# A minibinder against a C-type lysozyme inhibitor domain

The target was a C-type lysozyme inhibitor domain-containing protein from Aureimonas.

Target sequence: MYRLFAAAILLAPVAASAAPVELDLPGQVQRTSVAYSCSDGVDRTADYINVGENSLAVVDIDGAPIVFVNVMSGSGARYAARQYVWWSKGDSVTLSDEMKTDDAPVTCTQKKA

Starting binder: SMEEVFDKLGAGEQNVLQNVISRYANGEPLDYDAIYALPPDVSDLLGDFEDFVDKIIDYVESQ

Every structure and outcome here came from a computer prediction, and none from an experiment.

## The loops and helix 2

The first variant carried E28R, in the binder's loop after helix 2, and was strongly disfavored by the calculation. E28 had made no consistent contact with the target, and with arginine there the binder could not be placed reliably. The contacts offered no explanation, and the starting sequence remained the working design.

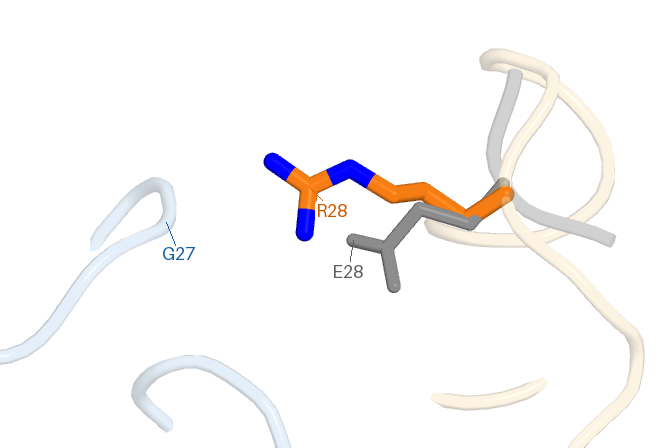
E28R overlaid on the earlier pose near target G27, with the old side chain gray, the new one orange and the target blue. Each close-up shows one of several predicted models, with close polar atoms joined by dashes; only those that persist from model to model count as bonds in the text.

Next came L9V, in the loop before helix 2, with D41E in helix 3, a pair the calculation also disfavored heavily. L9 had only grazed target G90, whereas D41 had rested on target S75 and hydrogen-bonded to the backbone of G76. No dependable complex emerged. Glutamate's extra methylene may have pushed the carboxylate past its partner, though the valine could have shared the blame.

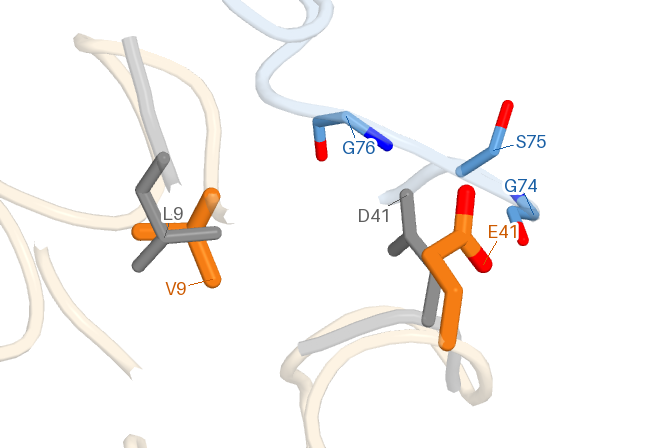
D41E and L9V overlaid on the earlier pose, with target G74, S75 and G76.

Within helix 2, E13S with V16Y was disfavored by a wide margin. E13 had lain against target G76, A77, S88 and K89 and hydrogen-bonded to the G90 backbone, while V16 had touched target N70. The variant's position was uncertain. Serine was probably too short to span that surface, and tyrosine may have crowded the valine's site, but the effects could not be separated.

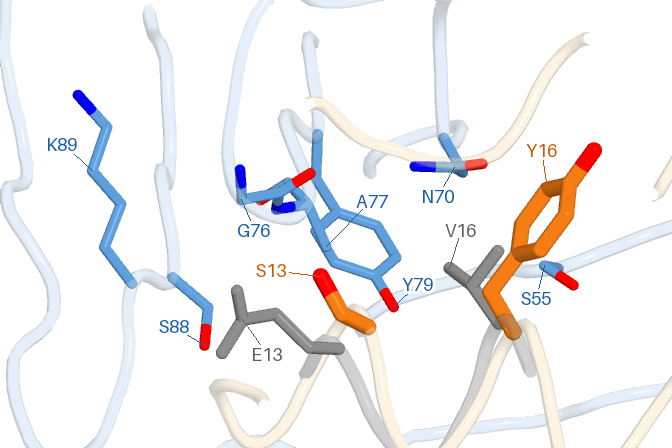
E13S and V16Y overlaid on the earlier pose, among target residues including N70, G76, S88 and K89.

The calculation disfavored N19L, further along helix 2, though less severely. The asparagine had leaned on target N50 and hydrogen-bonded to the backbone of G52. Leucine is similar in size but has no polar group, so losing that bond was a plausible cause, although there was no trustworthy pose to confirm it.

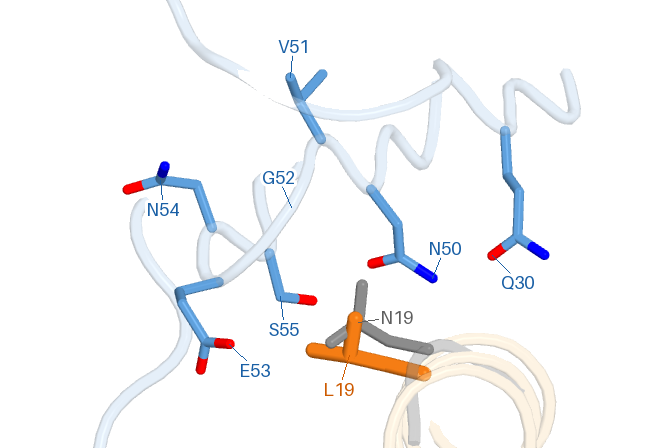
N19L beside target Q30 and the stretch from N50 to S55.

G12D and N26H, at opposite ends of helix 2, were together strongly disfavored. The G12 backbone had hydrogen-bonded to target Y79 and S88, while N26 had merely brushed target Q28. The variant found no clear binding mode. I suspected the aspartate, since a backbone so near the target leaves little room for a charged side chain.

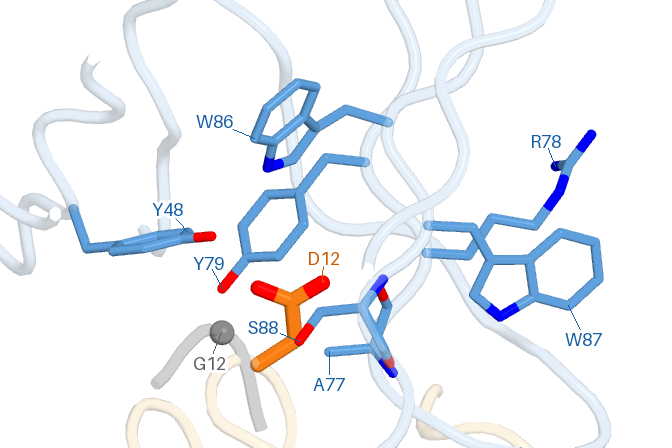
G12D overlaid on the earlier pose, facing target residues including Y48, Y79 and S88.

## The edges near target E53 and S75

E28R returned alongside P40K in helix 3, and the calculation favored the combination, which became the working design. R28 now lay against target E53 and formed a salt bridge with it. P40 had sat on target G74, whereas K40 had no regular partner. Elsewhere, binder A37 gained contact with target S75, while binder G12, E13 and S22 lost their links to target S88, A77 and Q30, respectively.

A positive charge suited the acidic target loop, yet E28R alone had fared badly. P40K therefore made the difference in this background, perhaps because replacing proline let helix 3 settle differently.

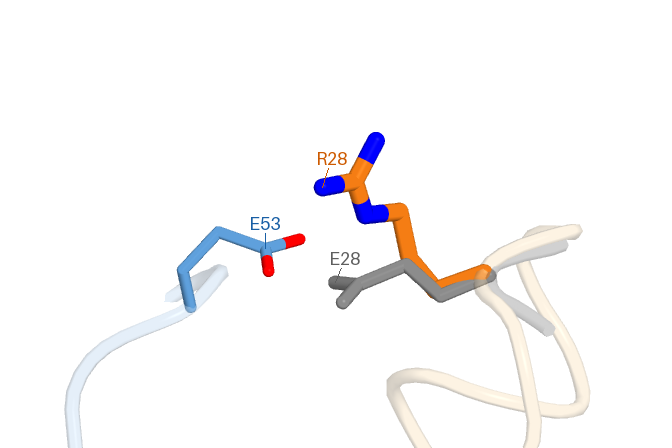
E28R and target E53, with the earlier binder overlaid on the variant's pose.

## Around target S88, and binder helix 3

A variant combining E13Q in helix 2 with G47D, in the loop after helix 3, was strongly disfavored. Q13 kept the glutamate's contacts with target G76, K89 and G90 and added A77 and S88, and binder G12 regained its hydrogen bond to target S88. Position 47 had no stable contact either way. Nothing at the interface explained the loss, though the binder's loop may have needed glycine's flexibility.

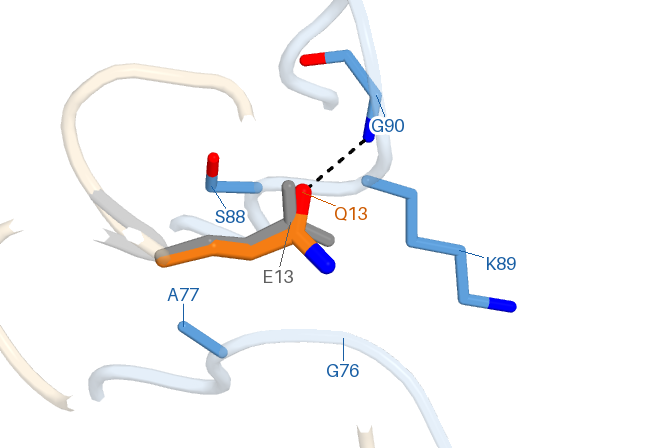
E13Q with target G76, A77, S88, K89 and G90.

Paired instead with S43V in helix 3, E13Q was again heavily disfavored by the calculation. S43 had not engaged the target consistently, and the new complex was too uncertain to read contacts from. A β-branched valine might have disturbed the helix, but this variant could not establish that.

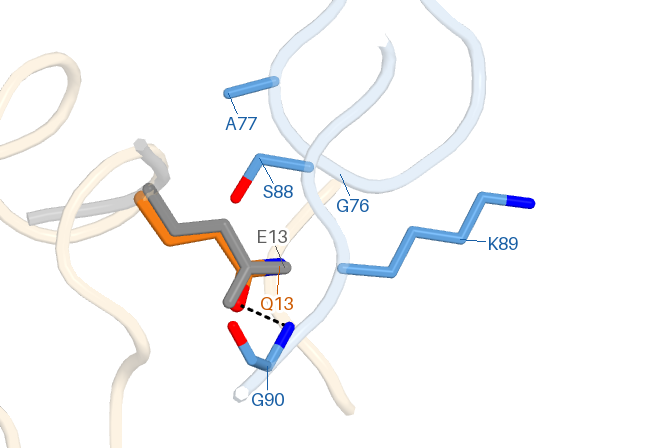
E13Q against target G76, A77 and the S88–G90 segment.

When E13Q came with P39W, also in helix 3, the calculation favored it, and both mutations entered the working design. Q13 retained the contacts with target G76, K89 and G90, extended over A77 and S88, and hydrogen-bonded to S88 through its backbone. P39 had by then lost its starting contacts with target S75 and G76, and W39 made no lasting ones.

The neutral amide seemed to fit this patch, but similar packing had appeared in the disfavored G47D variant. The tryptophan may have acted through the binder's own structure, and neither mutation could take the credit alone.

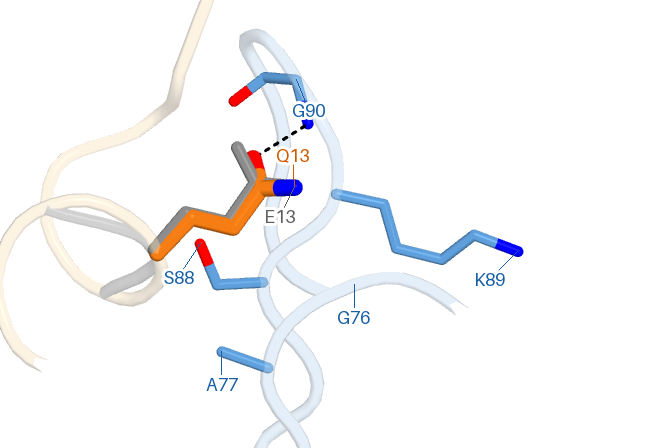
E13Q near target S88, K89 and G90, along with G76 and A77.

## The target's E53 and G90 loops

V20I in helix 2, with the loop reversion R28E, was disfavored by the calculation. Neither residue at position 20 held a contact with the target. At position 28, the salt bridge to target E53 gave way to neighboring negative charges. Binder V16 and N19 also lost their packing against target A77 and S55, although binder S22 and D33 picked up target Q30 and M72. Repulsion was the likeliest cause, but the isoleucine could have contributed.

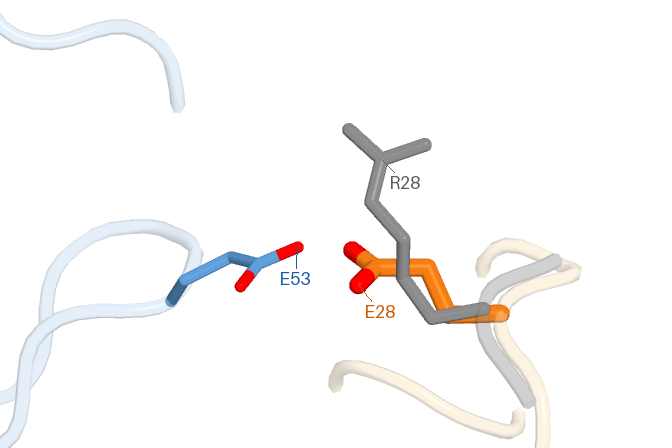
R28E next to target E53.

On its own, Q13H in helix 2 was strongly disfavored. Histidine still touched target G76, S88 and K89 and hydrogen-bonded to S88, but lacked glutamine's contact with A77 and its bond to the G90 backbone. Binder G10 and G12 also lost their backbone hydrogen bonds to target G90 and Y79. New contacts from binder V16, N19 and D41 did not compensate, suggesting that the rigid ring had unseated the start of the helix.

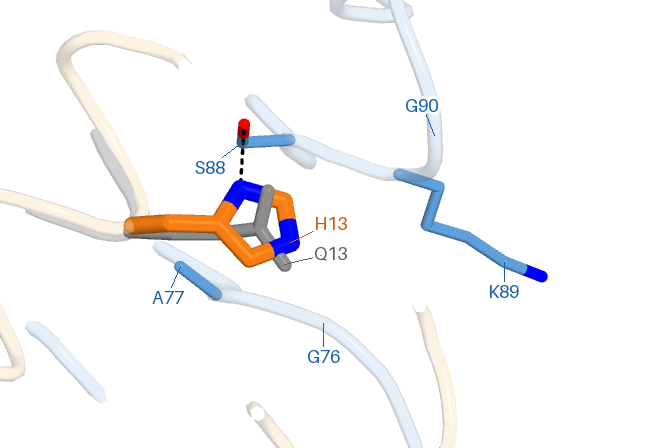
Q13H with target G76, A77, S88, K89 and G90.

## Target N50 and the M72–G76 loop

The calculation strongly disfavored N19F in helix 2 combined with A37K in helix 3. N19 had fitted against target N50 and S55 while bonding to the G52 backbone. A37 had nestled against target S75, with a main-chain hydrogen bond to the backbone of G76. The variant could not be positioned with confidence. Phenylalanine, like leucine earlier, could not replace the amide's bond, and lysine may have been too large for the alanine's close approach.

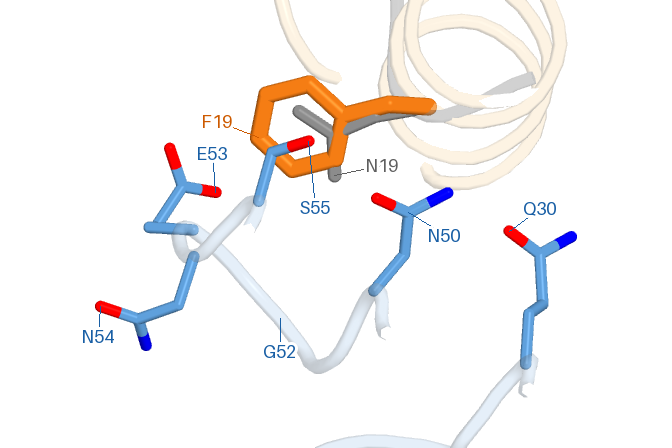
N19F among target Q30, N50 and residues G52 to S55.

L9D in the loop before helix 2 and D33R in helix 3 made another strongly disfavored pair. The original residues had only skimmed target G90 and M72, respectively, and the variant gave no reliable pose. Such light contacts did not account for the result, though replacing leucine with a charge might have weakened the binder's own hydrophobic packing.

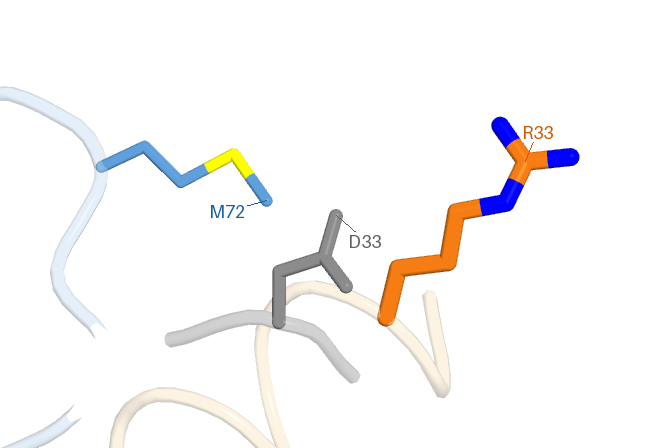
D33R overlaid on the earlier pose beside target M72.

## Around target Y79, and along binder helix 3

N15G in helix 2 with Y36F in helix 3 was disfavored by a large margin. N15 had rested against target Y48 and hydrogen-bonded to N50, S55 and Y79, whereas glycine kept only the backbone bond to N50. Binder N19 lost its packing on target N50 but gained a bond to the N54 backbone, and binder D33 settled on target M72. Position 36 grazed target G74 with either ring, so the loss of asparagine's polar network was the more likely cause.

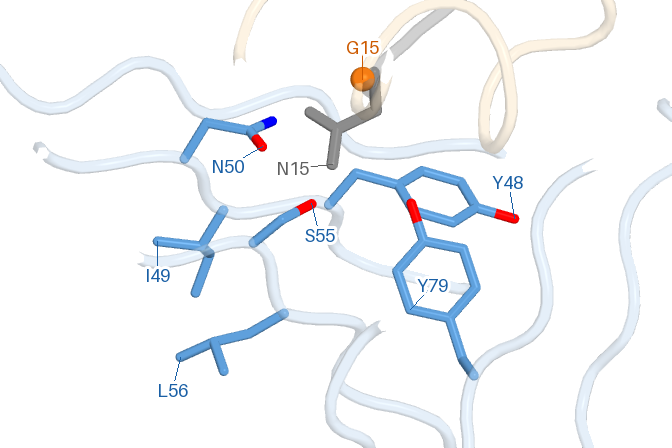
N15G with target Y48, I49, N50, S55, L56 and Y79.

The single mutation G12F, near the start of helix 2, was strongly disfavored by the calculation. Glycine's backbone had bonded to target Y79 and S88, and with phenylalanine no credible complex was predicted. Together with the earlier G12D variant, this suggested a site too tight for a substantial side chain, whether charged or hydrophobic.

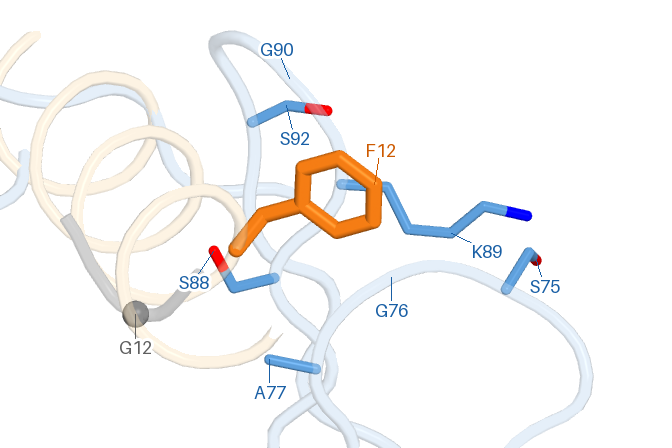
G12F overlaid on the earlier pose, near target S75–A77, S88–G90 and S92.

L46I, at the end of helix 3, was favored by the calculation and joined the working design. Neither side chain made a persistent contact with the target, so the interface did not explain the gain. An adjustment in the binder's internal packing was one possibility.

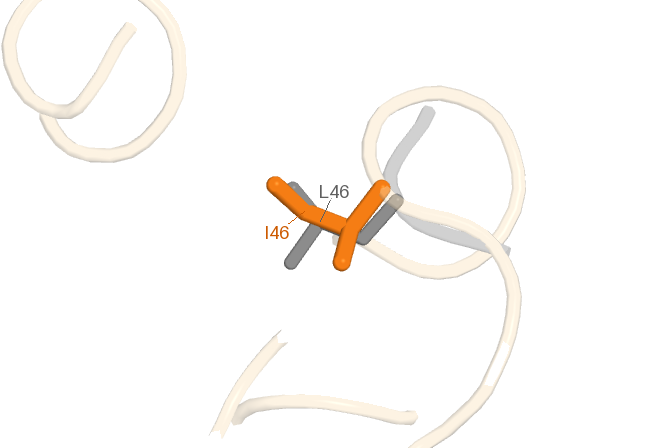
L46I, with no target residue close enough to be drawn.

## The whole interface

The best design overall carried E13Q, E28R, P39W, P40K and L46I. The calculation favored it strongly over the start and predicted its interface with confidence.

Final binder: SMEEVFDKLGAGQQNVLQNVISRYANGRPLDYDAIYALWKDVSDLIGDFEDFVDKIIDYVESQ

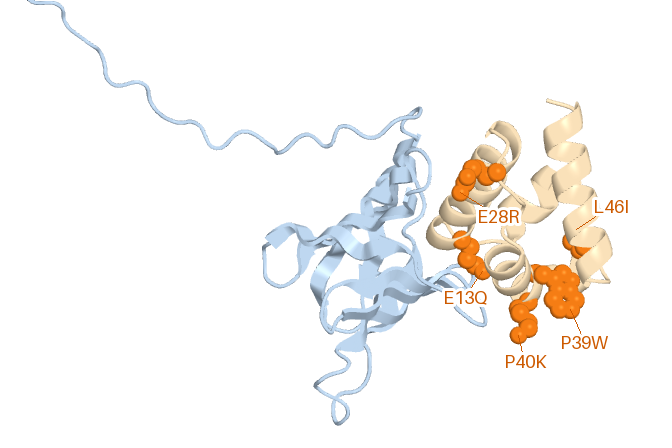
The final complex, with the target pale blue, the binder pale orange and the side chains that differ from the start as orange spheres.

The predictions favored a binder that brought the start of helix 2 close to the target. Binder G10 paired with the backbone of target G90, the small binder A11 fitted against target V34 and Y48, and glycine at position 12 let the backbone reach target Y79 and S88. Beyond these, the preferred design used amides: Q13 toward target G90, N15 toward target N50, S55 and Y79, and N19 toward target G52. A compact V16 lay against target N70 and A77.

At the edges, the predictions favored arginine at binder position 28 opposite target E53, when accompanied by P40K. Binder D33 met target M72, while the small A37 and, in the final model, K40 lay against target S75. They disfavored variants that added bulk at binder positions 12, 16 or 37, put serine or histidine at 13, stripped the amide from 15 or 19, or restored an acid opposite target E53, although several of those mutations were tested only in pairs.